Engineer: The target is an ArsR family transcriptional regulator from Micromonospora: MPDLDLAFAALGDPVRRALVTRLAHGDATVGELAEPFDLTPQAISHHVGVLRRCGLVEQRREGTRRPCRLRADQLALIGTWIDEQRRAWNDRLDALDAHLTDEKGGR

The starting nanobody, numbered sequentially along its chain, is: QVQLVESGGGLVQAGGSLRLSCTASGYTFKHFDMAWYRQAPGKERELVAAITYGGITNYADSVKGRFTISRDNTKNTVSLQMDSLKPEDTAVYYCNAGATIRFLGLDLDFWGQGTQVTVSS

Structure prediction before any mutation:
């Protein structure tokens, strides 16, 4: 199972969130990921390591290249968990609103 | 890499039935919304049926009452039962998996290669 605590800790960093967004649009090597950030490849490699340890990114060998790939299923799990928390909150607000505005045809 | 593989297409006479299946490999799709789209020659791809990760279904008006979408998360599959088929159902049918990641403003979107369904008179 994905470690949700590690994933949220990893996504607390804005560089790592930007890396995840970039990888959602396609695989990339560490060098390719480093280009838009004005950071060294070593710094980007560290961020990729954190994302790999929490299970959001995987890296495979492809000849002499080692492209990074987003674990889309792990990201979707986090997304639905957040959406479920928001829905529970909205349901409480809808119930309160219905109570406060309880008039037939008055919407 | 994420791969969605459709099966179950073929040739069938009008009034007949087919069952399409889509199996995902590499990733678990239980947190994805799944859908079937179709594209007839010279036409744009259109939604046929969808089922959310929570099991809520939606159908195009043209197939309501004839088609049934279902999912089995333990087998990582989504299916489309197609009954009372008509010649206008002839198309390539595509499996789709999607997820919206709101806190990143990001939509994830995956497609299968498609399977041909041909309905003859």
């Amino acid at each position: 199972m994905p470690d949700l605590d590690l994933a949220f800790a990893a996504l607390g960093d804005p560089v790592r969130r930007a890396l995840v967004t970039r990888l959602a649009h396609g695989d990339a090597t560490v060098g390719e990921l480093a280009e838009p950030f004005d950071l060294t490849p070593q710094a980007i490699s560290h961020h990729v390591g954190v994302l790999r340890r929490c299970g959001l990114v995987e890296q495979r060998r492809e000849g002499t290249r080692r492209p990074c790939r987003l674990r889309a299923d792990q990201l979707a799990l986090i997304g639905t968990w957040i959406d479920e928390q928001r829905r529970a909150w909205n349901d409480r607000l809808d119930a309160l609103d219905a109570h406060l505005t309880d008039e037939k045809g008055g919407r | 890499q994420v791969q969605l593989v459709e099966s179950g297409g073929g040739l069938v006479q009008a009034g007949g039935s087919l069952r399409l299946s889509c199996t995902a490999s590499g990733y678990t799709f239980k947190h994805f919304d799944m859908a079937w789209y179709r594209q007839a020659p010279g036409k744009e791809r259109e939604l046929v049926a969808a089922i959310t990760y929570g099991g809520i279904t939606n159908y195009a008006d043209s197939v309501k009452g004839r088609f049934t979408i279902s999912r089995d998360n333990t087998k990582n599959t989504v299916s489309l039962q197609m009954d009372s088929l008509k010649p206008e159902d002839t198309a390539v049918y595509y499996c789709n998996a999607g997820a919206t990641i709101r806190f990143l403003g990001l939509d994830l979107d995956f497609w299968g290669q498609g399977t041909q369904v041909t309905v003859s008179s």

Analyst: All structures and binding effects here are computed predictions, and none is a measurement.

Engineer: The binder's Leu108, in CDR3, rests against the target's Ala72. Is glycine in its place expected to increase affinity?

Analyst: No, a large decrease is expected, and the variant has no reliable pose. Glycine removes the side chain covering Ala72 and may also loosen the loop.

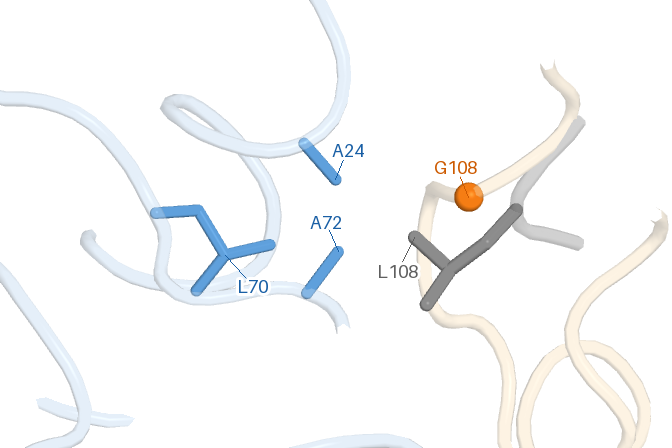
Glycine in place of Leu108, overlaid on the earlier pose near target Ala24, Leu70 and Ala72, with the old side chain gray, the new residue orange and the target blue. In every panel, a dashed line is a polar contact in that particular model; some don't hold up in repeat predictions, and the text doesn't count them.

Engineer: Phe103 in CDR3 sits against the target's Leu11, Ile78 and Ile82. With tyrosine there, how does binding compare with the baseline, our best design so far?

Analyst: It is predicted to be far worse, with no dependable placement. Tyrosine adds only a hydroxyl, but these hydrophobic side chains probably offer it neither room nor a hydrogen-bond partner.

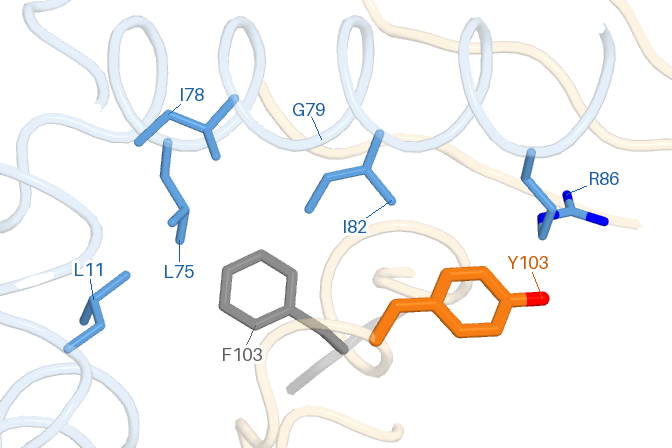
Tyrosine in place of Phe103, with target Leu11, Ile78 and Ile82.

Engineer: Tyr27 in CDR1 hydrogen-bonds to the backbone of the target's Leu70 and lies along Arg71, Ala72 and Asp73. Is a variant with isoleucine there worse at binding?

Analyst: Yes, far worse in the prediction, and its pose is uncertain. Isoleucine has neither the hydroxyl nor the flat ring, and either loss could matter.

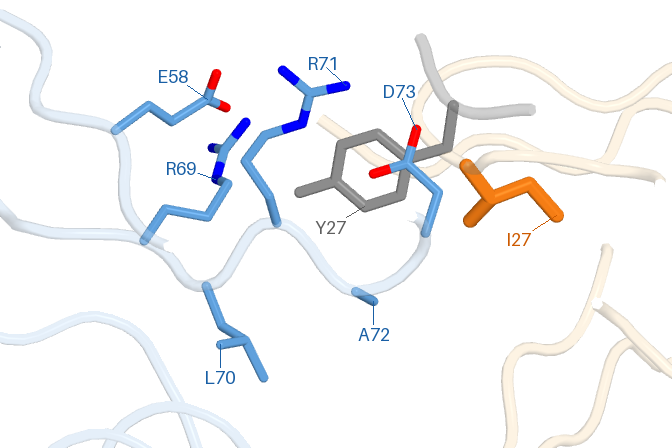
Isoleucine in place of Tyr27, overlaid on the earlier pose near target Leu70, Arg71, Ala72 and Asp73.

Engineer: Gly98 in CDR3 makes no lasting contact with the target. How does alanine in its place affect the favourability of binding?

Analyst: Predicted favourability goes up, so this becomes the baseline. Ala98 makes no lasting contact either, but the binder's Ile101 now reaches the target's Ala76, and Phe103 reaches Gly79. The binder's Arg102 also no longer sits close to the target's like-charged Arg86. Alanine restricts the backbone more than glycine does, so it may settle the loop into a better fit.

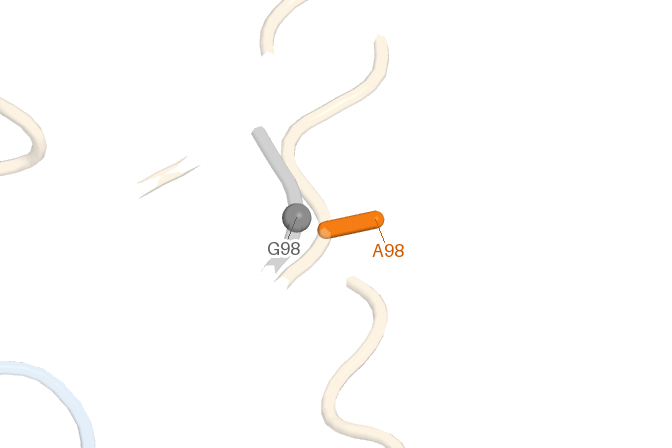
Alanine in place of Gly98, with no target residue close enough to draw.

Engineer: Thr28 in CDR1 makes a backbone hydrogen bond with the target's Asp73. Should serine in its place raise affinity?

Analyst: No, little change is expected, and the baseline keeps threonine. Serine makes the same backbone bond, so threonine's methyl group seems dispensable.

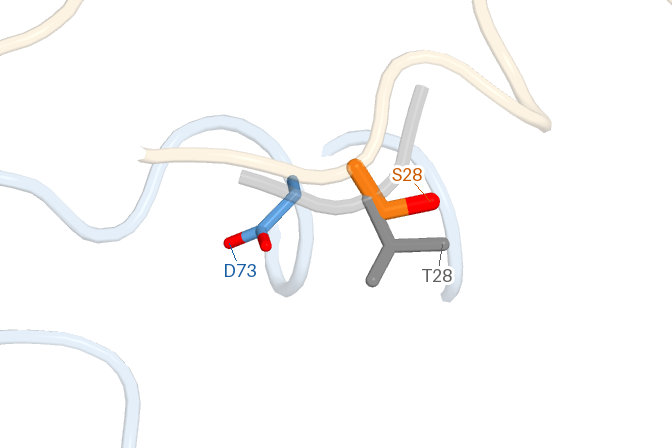
Serine in place of Thr28, with target Asp73.

Engineer: Thr52 in CDR2 has no consistent contact with the target. How does a variant with serine there compare?

Analyst: Its computed binding is comparable, and the baseline stands. Serine also stays clear of the target, which probably explains the indifference.

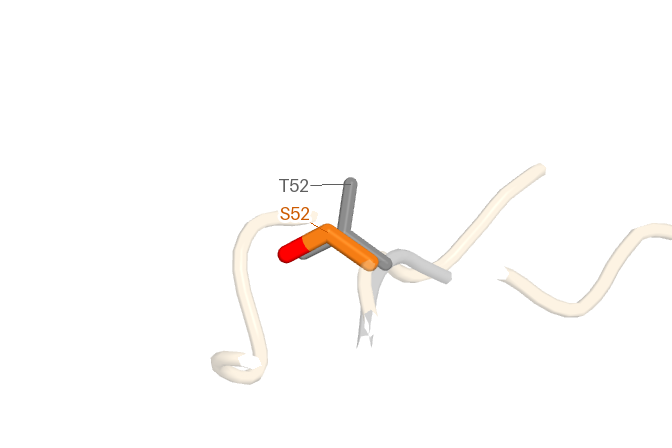
Serine in place of Thr52, with no target residue close enough to draw.

Engineer: Ile56, also in CDR2, has no regular contact either. Does serine in its place make binding worse?

Analyst: No, the two are predicted to be comparable, so isoleucine stays. Serine gains no contact, and even this shift from hydrophobic to polar seems to matter little away from the interface.

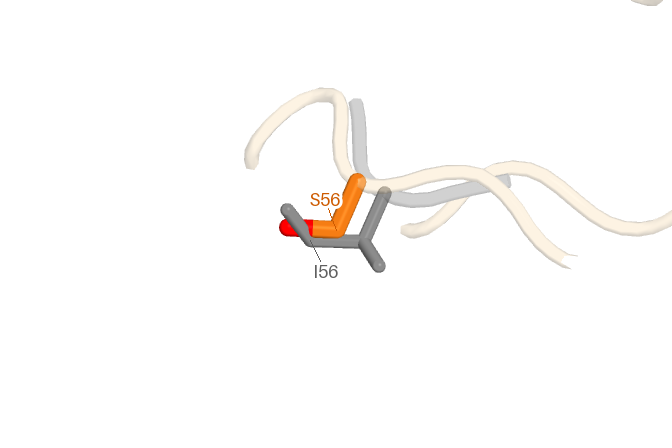
Serine in place of Ile56, with no target residue close enough to draw.

Engineer: Take asparagine in place of Thr28, phenylalanine in place of Tyr53 and proline in place of Leu108. The old residues meet the target's Asp73, Thr80 and Ala72, respectively. What happens to the favourability of binding?

Analyst: It drops sharply in the prediction, and no trustworthy pose emerges. Proline could distort CDR3 and cover Ala72 poorly, but the three effects cannot be separated.

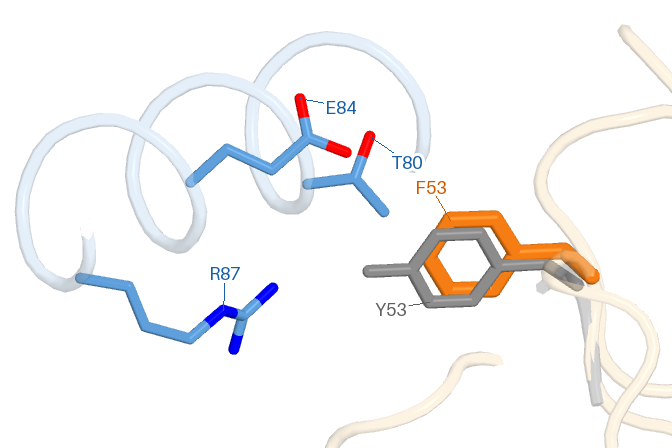
Phenylalanine in place of Tyr53, overlaid on the earlier pose near target Thr80, Glu84 and Arg87.

Engineer: Consider lysine in place of Tyr27, tyrosine in place of Phe32 and histidine in place of Arg102. On the target, Tyr27 meets Leu70 through Asp73, Phe32 touches Ala72, Asp73 and Ala76, and Arg102 forms a salt bridge with Asp83. Is higher affinity expected?

Analyst: No, much lower, with no reliable pose. Lysine lacks the ring, tyrosine brings a hydroxyl to a mostly nonpolar patch, and histidine is too short and too weakly charged to mimic arginine. Any of these could contribute.

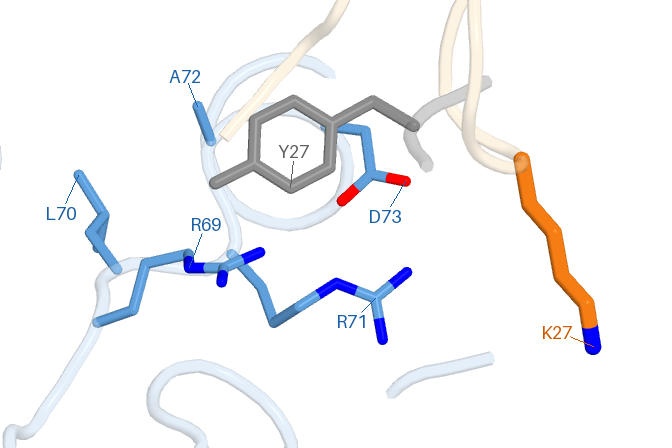
Lysine in place of Tyr27, overlaid on the earlier pose near target Leu70, Arg71, Ala72 and Asp73.

Engineer: His31 in CDR1 touches the target's Ala76 and Leu77 and hydrogen-bonds to Thr80, while Phe32 and Leu108 share its Ala72. How does the binder compare with isoleucine in place of His31, valine in place of Phe32 and tryptophan in place of Leu108?

Analyst: Modelled binding is far worse, and the binder cannot be placed with confidence. Valine may leave a gap while tryptophan crowds the area around Ala72, though no single replacement can be blamed.

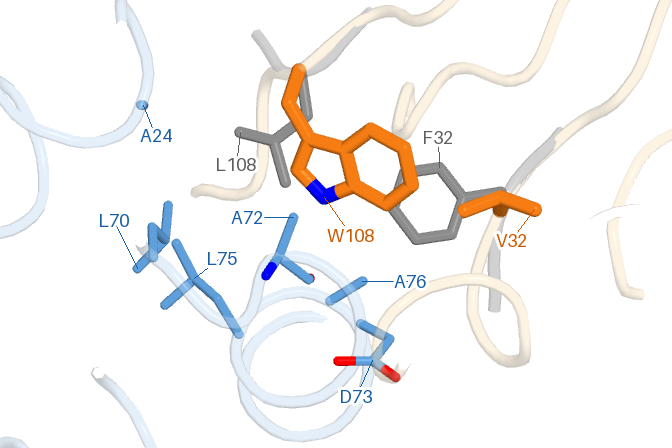
Tryptophan in place of Leu108 and valine in place of Phe32, overlaid on the earlier pose near target Ala72, Asp73 and Ala76.

Engineer: Within CDR1, take serine in place of Thr28, isoleucine in place of Phe29 and phenylalanine in place of His31. Thr28 bonds to the target's Asp73, Phe29 has no lasting contact, and His31 meets Ala76, Leu77 and Thr80. Is this variant worse at binding?

Analyst: No, it is predicted to be better, and all three replacements enter the baseline. Ser28 keeps the backbone bond, and Ile29 stays off the target. Phe31 gives up the hydrogen bond but lies against Ala76, Leu77 and Thr80, a largely nonpolar surface that may suit it better. Serine alone changed little, which points toward positions 29 and 31 without distinguishing them.

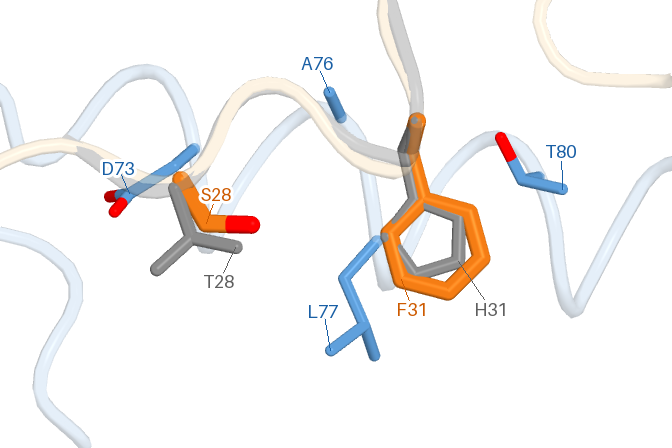
Phenylalanine in place of His31 and serine in place of Thr28, with target Asp73, Ala76, Leu77 and Thr80.

Engineer: Leu104 in CDR3 nestles against the target's Arg17 and Leu75. How does tyrosine in its place affect the favourability of binding?

Analyst: Computed favourability falls steeply, and the pose becomes uncertain. The long, rigid ring probably does not fit the space leucine occupies.

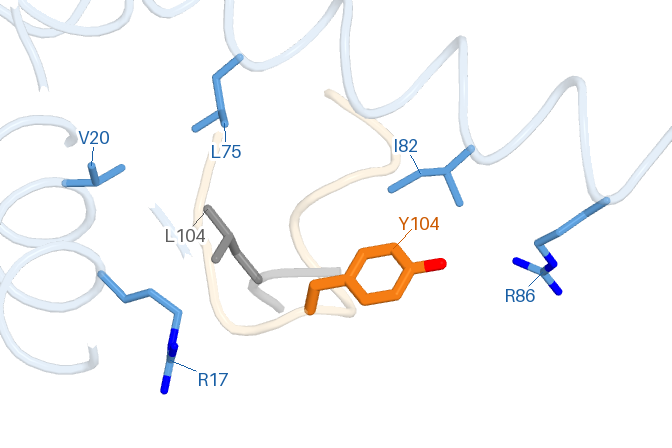
Tyrosine in place of Leu104, with target Arg17, Val20 and Leu75.

Engineer: Is valine in place of that same Leu104 expected to increase affinity?

Analyst: No, a large decrease is expected. Valine still touches the target's Arg17 and picks up Leu11, but loses Leu75. With both a larger and a smaller residue faring poorly, the site seems to need leucine's reach and shape.

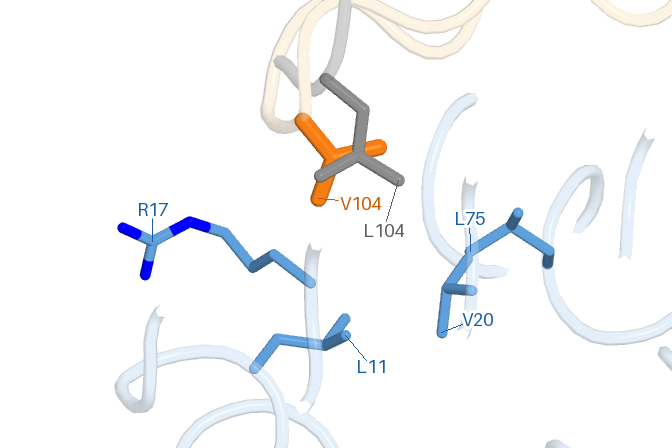
Valine in place of Leu104, with target Leu11, Arg17 and Leu75.

Engineer: Ile101 in CDR3 lies on the target's Leu75 and Ala76. How does tyrosine there compare with the baseline?

Analyst: It is predicted to bind far worse, with no convincing pose. A bulky ring may keep the loop from sitting close to this helix.

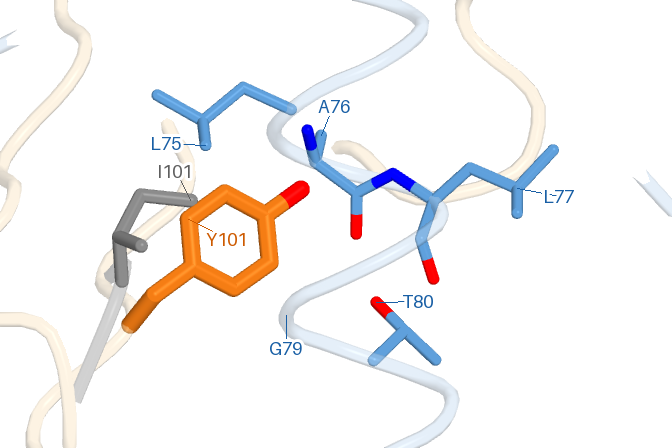
Tyrosine in place of Ile101, overlaid on the earlier pose near target Leu75, Ala76 and Gly79.

Engineer: Take lysine in place of Phe31, glutamine in place of Phe32 and asparagine in place of Leu106. The rings cover the target's Ala72, Asp73, Ala76, Leu77 and Thr80, and Leu106, in CDR3, touches Thr21 and Ala24. Is binding worse?

Analyst: Yes, far worse as modelled, and no dependable pose is found. Three hydrophobic side chains become polar or charged, and burying those likely costs too much, though each one's share is unknown.

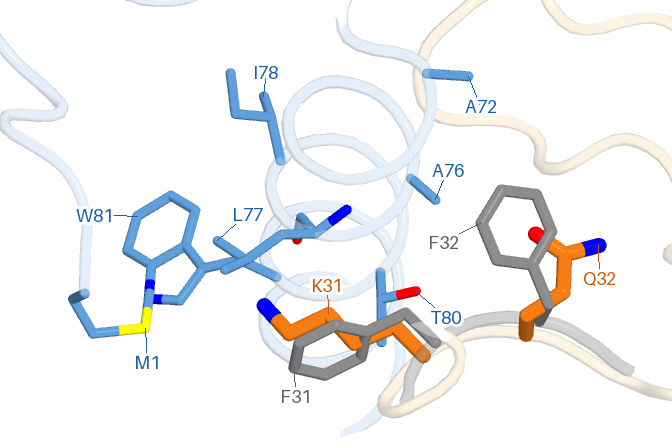
Lysine in place of Phe31 and glutamine in place of Phe32, overlaid on the earlier pose near target Ala72, Ala76, Leu77 and Thr80.

Engineer: What about isoleucine in place of Ser28, phenylalanine in place of Tyr53 and valine in place of Leu108? The old residues contact the target's Asp73, Thr80 and Ala72, respectively. How is the favourability of binding affected?

Analyst: It goes down greatly in the prediction. Ile28 keeps the backbone bond and Phe53 still meets Thr80, but Val108 only grazes Ala24 and Ala72, and the binder's Phe103 loses contact with Leu75. The shorter side chain at 108 is a plausible cause, in keeping with the glycine result, but it is not isolated here.

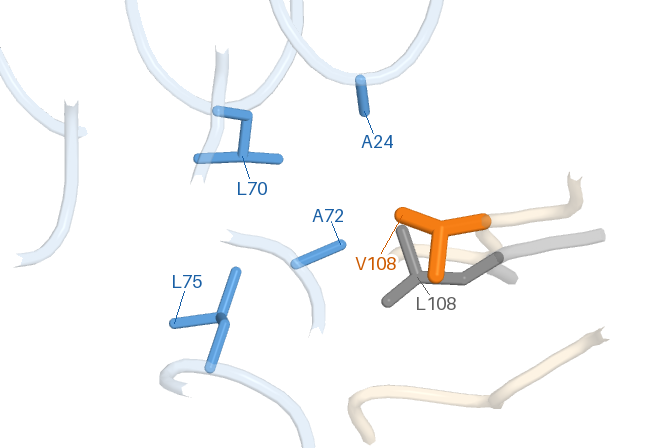
Valine in place of Leu108, with target Ala24, Ala72 and Leu75.

Engineer: Which design is best overall?

Analyst: The one carrying Ser28, Ile29, Phe31 and Ala98. It is predicted to bind far better than the start, with moderate confidence in its interface: QVQLVESGGGLVQAGGSLRLSCTASGYSIKFFDMAWYRQAPGKERELVAAITYGGITNYADSVKGRFTISRDNTKNTVSLQMDSLKPEDTAVYYCNAAATIRFLGLDLDFWGQGTQVTVSS

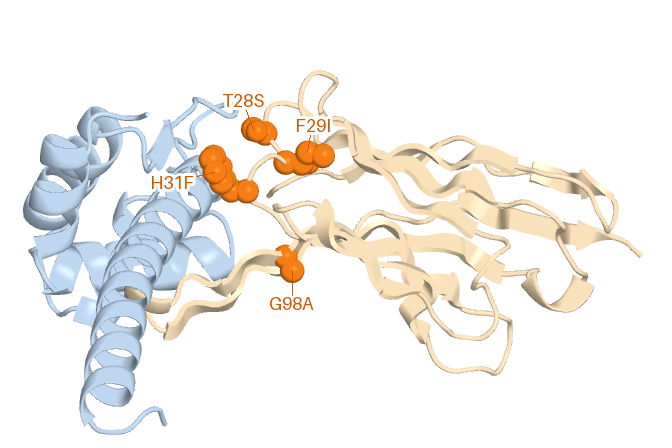
The final complex, with the target pale blue, the binder pale orange and the side chains that differ from the start as orange spheres.

Engineer: What does this target want from a binder?

Analyst: The predictions favor closely fitted hydrophobic side chains along the target's Ala72 to Ile82 stretch and the neighbouring helical surface. In CDR3, that means Ile101 on Leu75 and Ala76, Phe103 among Leu11, Ile78 and Ile82, Leu104 against Arg17 and Leu75, and Leu108 on Ala72. Leu106, Phe110 and the salt bridge from Arg102 to the target's Asp83 add to the modelled interface, though none is tested alone.

In CDR1, they favor Tyr27 against the target's Arg71 and Asp73, with serine or threonine at 28 and its backbone bond to Asp73. Phe31 and Phe32 cover the area around Ala76, and Tyr53 of CDR2 meets Thr80, though the evidence for those three comes from combined replacements. Away from the contacts, alanine is preferred to glycine at 98, and positions 52 and 56 tolerate serine.

The changes to avoid are a hydroxyl on Phe103, tyrosine at 101 or 104, shortening Leu104 or Leu108, giving up Tyr27, and making several hydrophobic contacts polar at once.